The target was a phage protein.

Target sequence: MKFEKDVAKVKLYFYDGNTFNETYGEFKLNPKAFANRLMRDIDRGNQILFSDNFYDGEDIKSFEIVNYDELLERHLERMAEEDESEE

Starting binder sequence: SLEEIIKNGLNVIIPKDEYTVDEIIKILKELLEIFKEVYKLAKEQGKKVRIQLANYEDHVHVFIGPAKGEYTEEEAEEDVQNVIDVLKEEQ

Predicted structure:
Amino acid sequence: MKFEKDVAKVKLYFYDGNTFNETYGEFKLNPKAFANRLMRDIDRGNQILFSDNFYDGEDIKSFEIVNYDELLERHLERMAEEDESEE
Amino acid sequence: SLEEIIKNGLNVIIPKDEYTVDEIIKILKELLEIFKEVYKLAKEQGKKVRIQLANYEDHVHVFIGPAKGEYTEEEAEEDVQNVIDVLKEEQ
Repeated sequence: MKFEKDVAKVKLYFYDGNTFNETYGEFKLNPKAFANRLMRDIDRGNQILFSDNFYDGEDIKSFEIVNYDELLERHLERMAEEDESEE
Repeated sequence: SLEEIIKNGLNVIIPKDEYTVDEIIKILKELLEIFKEVYKLAKEQGKKVRIQLANYEDHVHVFIGPAKGEYTEEEAEEDVQNVIDVLKEEQ
């Protein structure tokens, strides 16, 4: 059985006023962990790679995961399904 | 070498069709121990390193290498454990 792939829809806000919409796909994405890692990389000025573009974290003012609630609901549903299976 | 990892980084691809979940978890823990050695050496040289992980459908990707900002061993343990937790849901 193949694992489900989640796609985060990320909006990046730059200090120069530019905004870009990018996607990140990870299998069984935990959106809380993803947001924490992304925030850390940006705050620390590490490069992030989205859709063949390199973004310097120092240039990014903030970000938004547009479908965060959907990703979280799917994550929680996976956790609940795991509990049912084990019975 | 550890010096090469500090300078250029190390990318590790762990194929899910070649390894069981338990084997992948063991490899991730071994990579965490390698990161700790790299961290110690990097700190002696005044350099910063990080570990980054991504869990894809058919593989796990791990990067150990240069960082611009501070990154701690506690953060590395947490980041690795987050991926391990997801992988355990597959058993």

All structures and binding effects described here were computational predictions, not measurements.

## Round 1

The binder received three loop edits, E57->R, Y71->H and E90->R. E57 had rested against target F27, while Y71 had grazed target R40 and R44, and E90 target K28. Predicted affinity rose, and this variant became the parent sequence.

R57 made only glancing contacts, H71 packed against target R40 and hydrogen-bonded to D41, and R90 formed a backbone hydrogen bond with target K28. Binder Q52 also gained hydrogen bonds to target D41 and Q47. These polar contacts may have helped, although no edit was isolated.

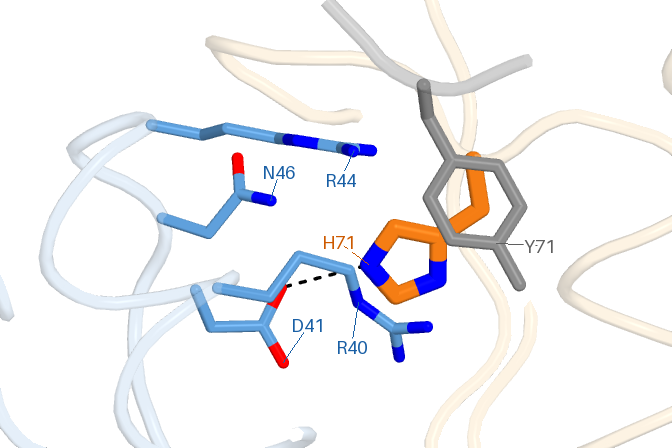
Y71->H near target R40, D41, R44 and N46, with the old side chain gray, the new one orange and target residues blue. Only one of the repeated predictions is pictured each time, with dashes for its possible hydrogen bonds; the text goes by what most predictions agree on, which may be fewer bonds.

## Round 2

Q52->L, N55->E and H61->K altered the binder's second and third strands. Q52 had hydrogen-bonded to target D41 and Q47, N55 to the target F27 backbone, and H61 to target D52 while contacting L49. Predicted binding trailed that of the parent sequence by far.

No reliable pose emerged. Lysine may have been a poor substitute for the compact H61 ring, but the cause was unresolved.

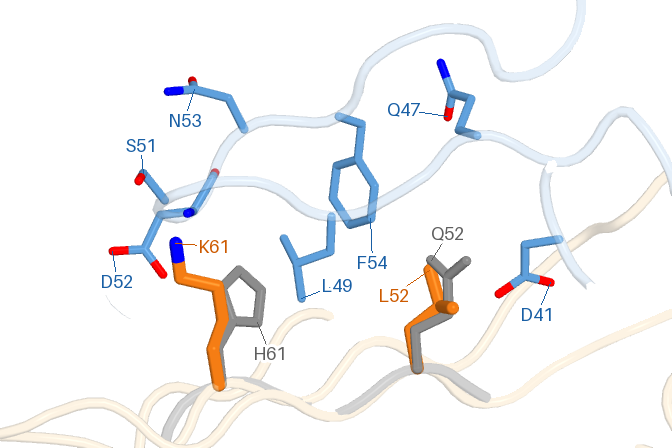
Q52->L and H61->K, overlaid on the parent pose, near target D41, Q47, L49 and D52.

## Round 3

Y56->W and G69->D changed binder loops. Y56 had nestled against target Y24, G25, E26 and S51, hydrogen-bonding to the S51 and D52 backbone; G69 had made a backbone hydrogen bond with target N46. The prediction was for much weaker binding.

The complex could not be modelled confidently. Tryptophan lacks tyrosine's hydroxyl, and aspartate restricts a backbone more than glycine, so either could have disturbed the fit.

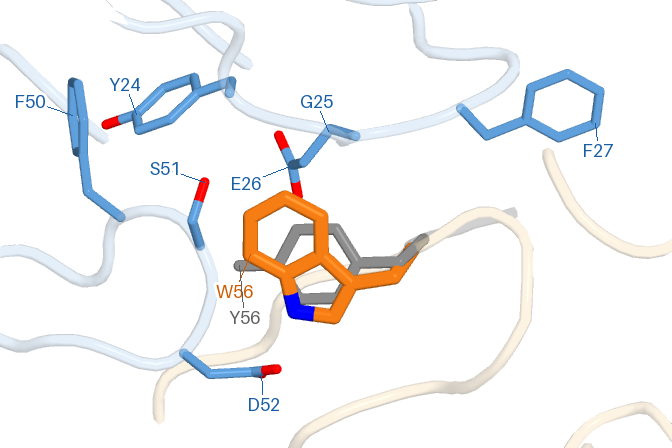
Y56->W, overlaid on the parent pose, near target Y24, G25, E26, S51 and D52.

## Round 4

I13->H replaced a first-strand residue that brushed target D52, and E70->Y a loop residue with a backbone hydrogen bond to target R44. Carrying both, the binder was predicted to bind worse than the parent sequence.

Y70 kept that bond, and H13 had no persistent target contact. Binder R50 took over from Q52 at target D41 and Q47, R57 bonded to the target F3 backbone, and binder A54 left target L49. This rearrangement did not clearly explain the decline.

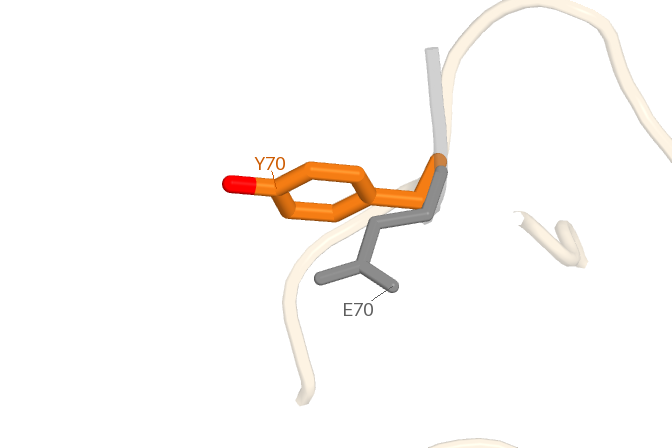
E70->Y, with no target residue close enough to draw.

## Round 5

K16->Y and A67->F put aromatic rings at loop positions that had lightly contacted target F27 and N46, respectively. The pair was strongly unfavorable for predicted binding.

The binder's placement became uncertain, perhaps because these peripheral sites lacked room for rings.

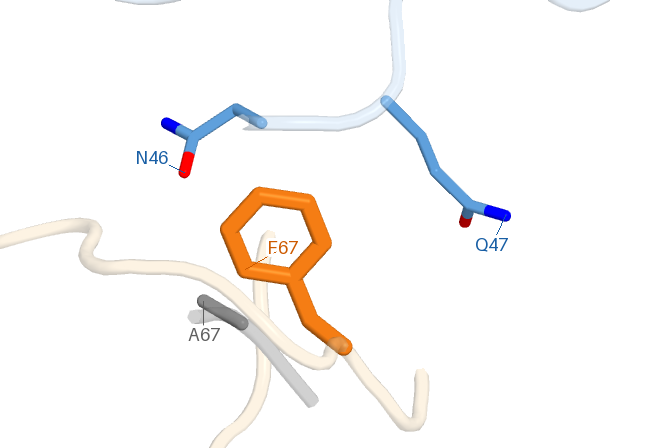
A67->F near target N46 and Q47.

## Round 6

A67->R and G69->N modified the binder loop beside target N46, which A67 had skimmed and G69 had engaged through a backbone hydrogen bond. Predicted affinity fell sharply.

No dependable pose was found. The loop may have needed small residues to approach the target.

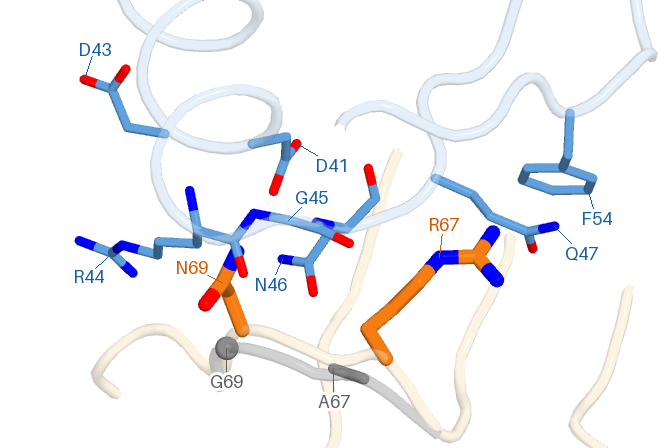
A67->R and G69->N, overlaid on the parent pose, near target R44, G45, N46 and Q47.

## Round 7

Y56->W was combined with A67->R. Y56 had lain against target Y24–E26 and bonded to the S51 and D52 backbone, whereas A67 had only brushed target N46. Modelled binding lagged far behind that of the parent sequence.

The pose was again unresolved. Binder G69 was intact, so its loss was not required for such a decline; added bulk at either edited site was a plausible cause.

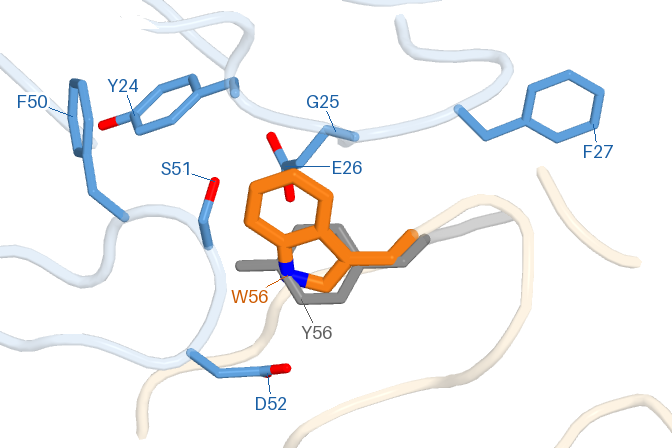
Y56->W, overlaid on the parent pose, beside target Y24–F27 and F50–D52.

## Round 8

The edits were D17->E, R50->Q and H61->K. Loop residue D17 had no lasting target contact; on the strands, R50 had packed against target N46, and H61 against target L49 and D52, hydrogen-bonding to the latter. Binding was predicted to weaken greatly.

No credible pose resulted. H61->K was shared with round 2, suggesting that a positive charge near target D52 could not replace the histidine ring.

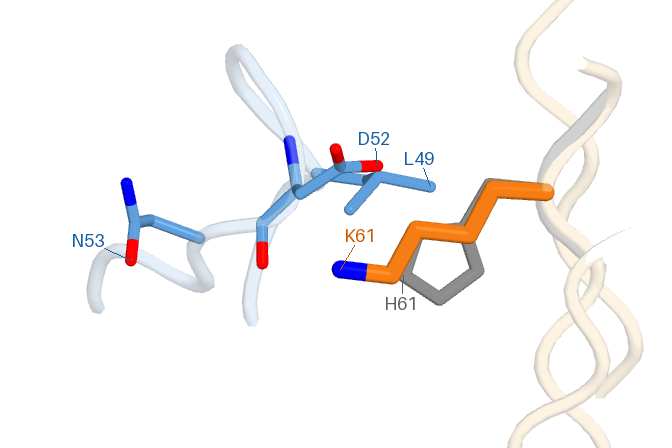
H61->K, overlaid on the parent pose, near target L49, D52 and N53.

## Round 9

E75->D shortened a third-helix residue that had formed a salt bridge with target R44, and R90->E reversed the charge at a backbone contact with target K28. With these edits, the binder was expected to bind far worse.

The new contacts could not be established. Aspartate may have been too short to reach target R44, although the edit at 90 also undid part of round 1.

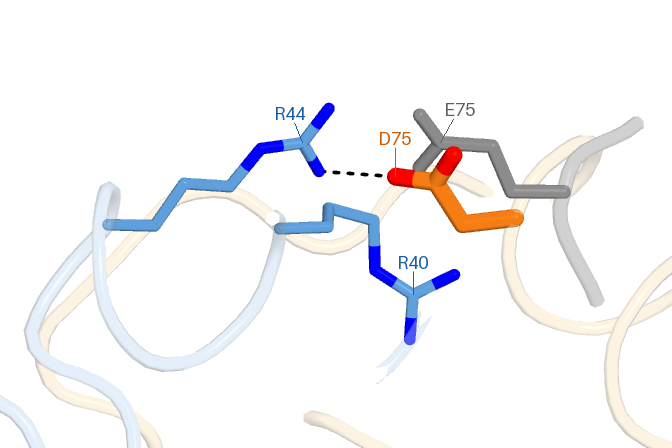
E75->D near target R40 and R44.

## Round 10

K16->W changed a loop residue grazing target F27, and L53->Y a strand residue in light contact with target E26, R37 and L49. The combination was highly unfavorable in the prediction.

No trustworthy pose was obtained. The larger rings may have crowded the binder or the interface, but the slight original contacts offered little explanation.

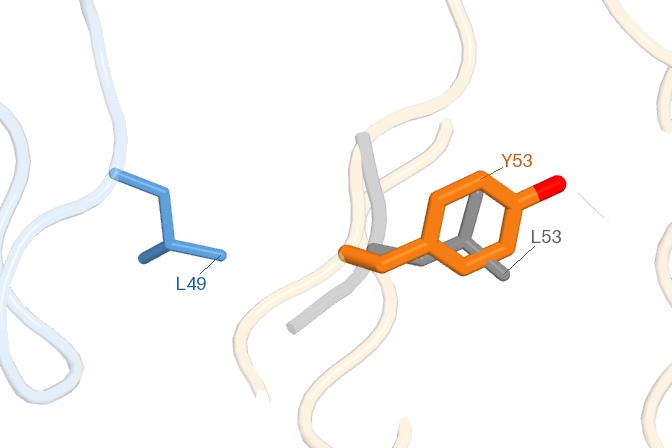
L53->Y, overlaid on the parent pose, near target L49.

## Round 11

N55->T and G69->S altered binder residues that had made backbone hydrogen bonds with target F27 and N46, respectively. Computed affinity dropped steeply.

The pose was uncertain. Even serine may have been too restrictive at 69, though threonine's branching could also have disturbed the strand contact.

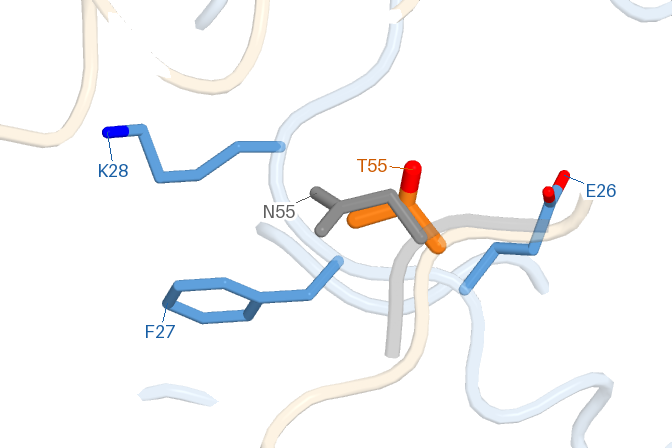
N55->T, overlaid on the parent pose, near target E26, F27 and K28.

## Round 12

D79->H and R90->N were introduced together. On the third helix, D79 had contacted target R37 and formed a salt bridge with R40; R90 had made a backbone hydrogen bond with target K28. Predicted binding fell well short of the parent sequence's.

The binder could not be placed reliably. Removing an acid facing the target's arginines was a likely contributor.

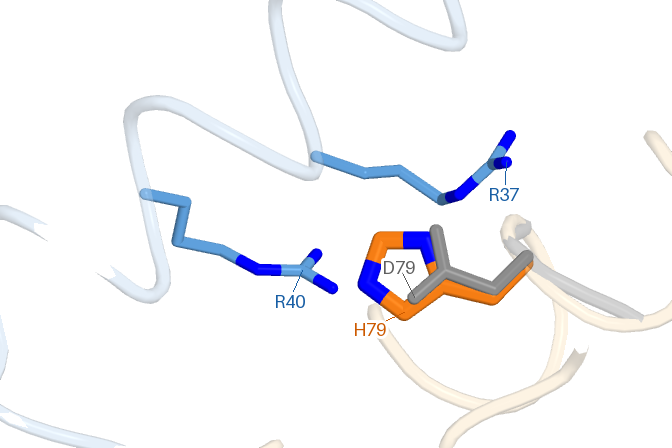
D79->H, overlaid on the parent pose, near target R37 and R40.

## Round 13

F63->W enlarged a third-strand residue resting on target F54, and E75->R reversed the charge of the binder's salt-bridge partner for target R44. The prediction showed greatly weakened binding.

No convincing pose remained. Arginine at 75 would probably have repelled target R40 and R44; the tryptophan's contribution was unknown.

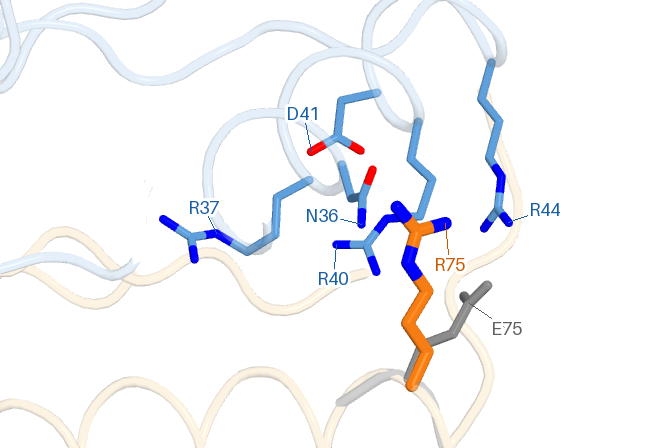
E75->R, overlaid on the parent pose, near target R37, R40, D41 and R44.

## Round 14

H59->E replaced a third-strand residue hydrogen-bonded to target D52, and G69->E the glycine bonded to target N46. This binder was predicted to bind much worse than the parent sequence.

Its pose was indeterminate. Glutamate at 59 may have repelled target D52, and the loop had again lost its flexible glycine.

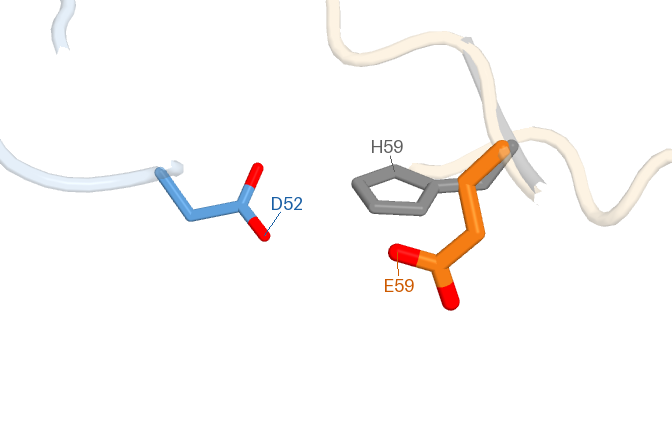
H59->E, overlaid on the parent pose, near target D52.

## Round 15

R50->Q and Q52->L were paired on the binder's second strand. R50 had leaned on target N46, and Q52 had hydrogen-bonded to target D41 and the Q47 backbone. The edits were favorable for predicted binding and entered the parent sequence.

Q50 kept the N46 contact and took over the Q47 bond, while L52 packed against target Q47, I48, L49 and F54. Binder N11 and H61 also reached target F54, although H71 lost its bond to target D41. Covering this largely hydrophobic patch probably outweighed the lost polar contacts. Both edits had appeared separately alongside H61->K, adding to the suspicion on that lysine.

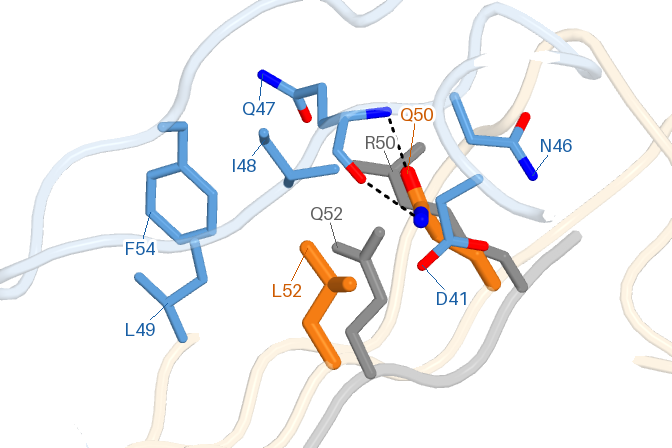
R50->Q and Q52->L near target N46, Q47, I48, L49 and F54.

## Round 16

Y56->V, H61->F and F63->L were applied together. Y56 had contacted target Y24–E26, S51 and D52; H61 target L49, D52 and F54; and F63 target F54. Predicted affinity declined severely.

No confident model emerged. Neither valine nor phenylalanine offers a side-chain hydrogen bond, so the bonds from Y56 and H61 to the target S51–D52 loop were probably lost.

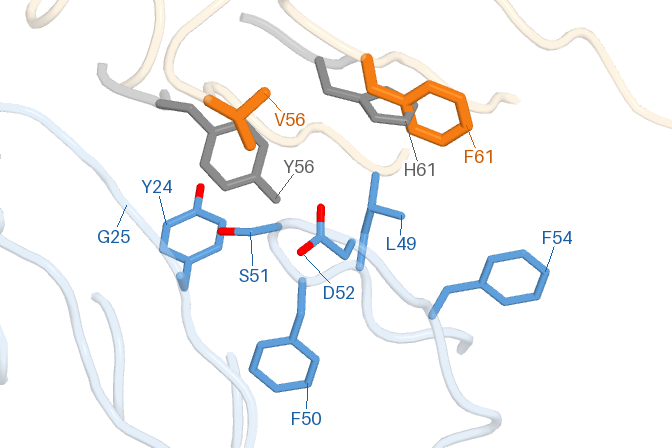
Y56->V and H61->F near target Y24, G25, L49, S51, D52 and F54.

## Round 17

The edits were L52->D, R57->E and H61->P. L52 had covered target Q47–L49 and F54, R57 had by then formed a salt bridge with target E4, and H61 had engaged target L49, D52 and F54. Computed binding was far below that of the parent sequence.

Binder D52 sat near the like-charged target D41, E57 rested on target F3, and P61 made no stable contact. Binder N11, Q50 and A54 also lost packing, despite new contacts with target E26 and A33 elsewhere. Charge repulsion and a proline in a strand probably both contributed.

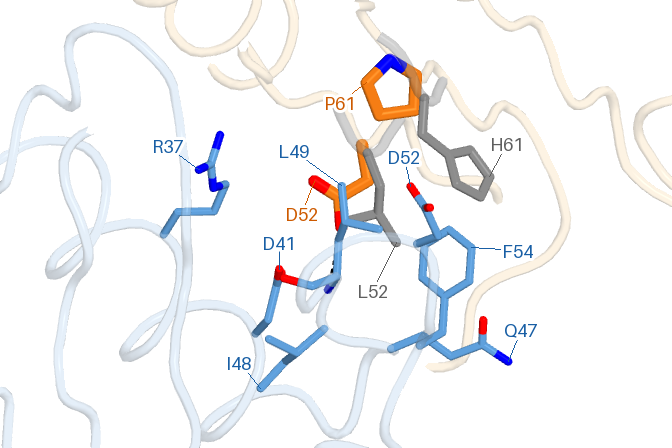
L52->D and H61->P near target D41, L49, D52 and F54.

## Round 18

A67->L and K68->R changed adjacent loop residues. A67 had grazed target N46; K68 had made a backbone hydrogen bond with it, and packed against target E58 in a salt bridge. Binding was predicted to be much weaker.

L67 packed against target Q47 and R68 kept the salt bridge, but positions 68 and 69 lost their bonds to target N46, which binder E70 engaged instead. The larger side chains appeared to have displaced the loop.

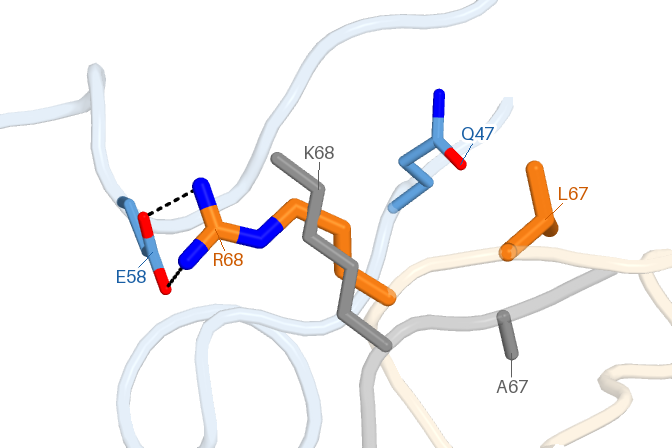
A67->L and K68->R near target Q47 and E58, with the parent binder overlaid on the new pose.

## Round 19

N55->H and F63->R modified the second and third strands, where N55 had hydrogen-bonded to the target F27 backbone and F63 had packed against target F54. Carrying both, the binder was predicted to bind better, and they were retained.

H55 preserved the hydrogen bonds and added packing against F27, while R63 stayed on F54. Binder Q50 gained packing on target Q47, and L52 lost that on target I48. The histidine ring and a possible cation–π interaction from arginine may have helped, but their effects were not separated.

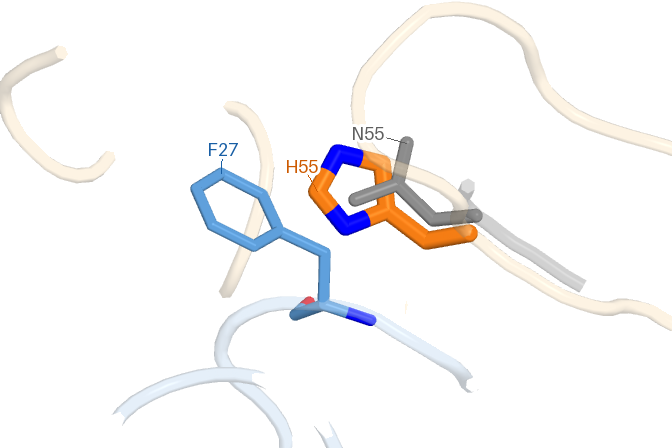
N55->H beside target F27.

## Final design and target preferences

The round 19 variant was the best overall, with a confidently modelled interface and far better predicted binding than the starting binder. It carried R50->Q, Q52->L, N55->H, E57->R, F63->R, Y71->H and E90->R.

Final sequence: SLEEIIKNGLNVIIPKDEYTVDEIIKILKELLEIFKEVYKLAKEQGKKVQILLAHYRDHVHVRIGPAKGEHTEEEAEEDVQNVIDVLKERQ

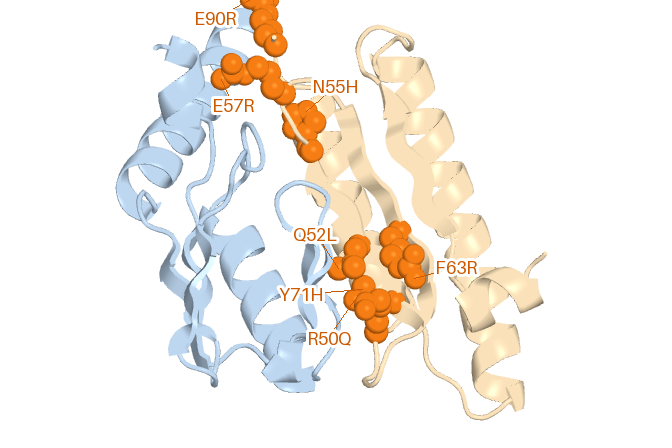
The final complex, with the target pale blue, the binder pale orange and side chains that differ from the start as orange spheres.

Because edits always came in groups, preferences at single positions remained inferences. The predictions favored a binder strand lying along target N46–L49 and F27, with glutamine at 50 for hydrogen bonding, leucine at 52 against target L49 and F54, and histidine at 55 to combine backbone bonding with ring packing. Arginine at 63 also suited target F54. Around target S51 and D52, they favored rings able to hydrogen-bond: binder Y56, H59 and H61.

The target's R44 and R40 called for the acids E75 and D79 on the binder's third helix, with H71 packed against R40. Beside target N46, the predictions favored small A67 and G69, flanking a K68 that reached target E58. Binder R57 and R90 supplied peripheral contacts with target F3 and K28.

They disfavored variants that added bulk at binder positions 16, 53 or 67, replaced Y56, H61 or G69, placed acids near target D41 or D52, or shortened or removed the acids facing the target's arginines.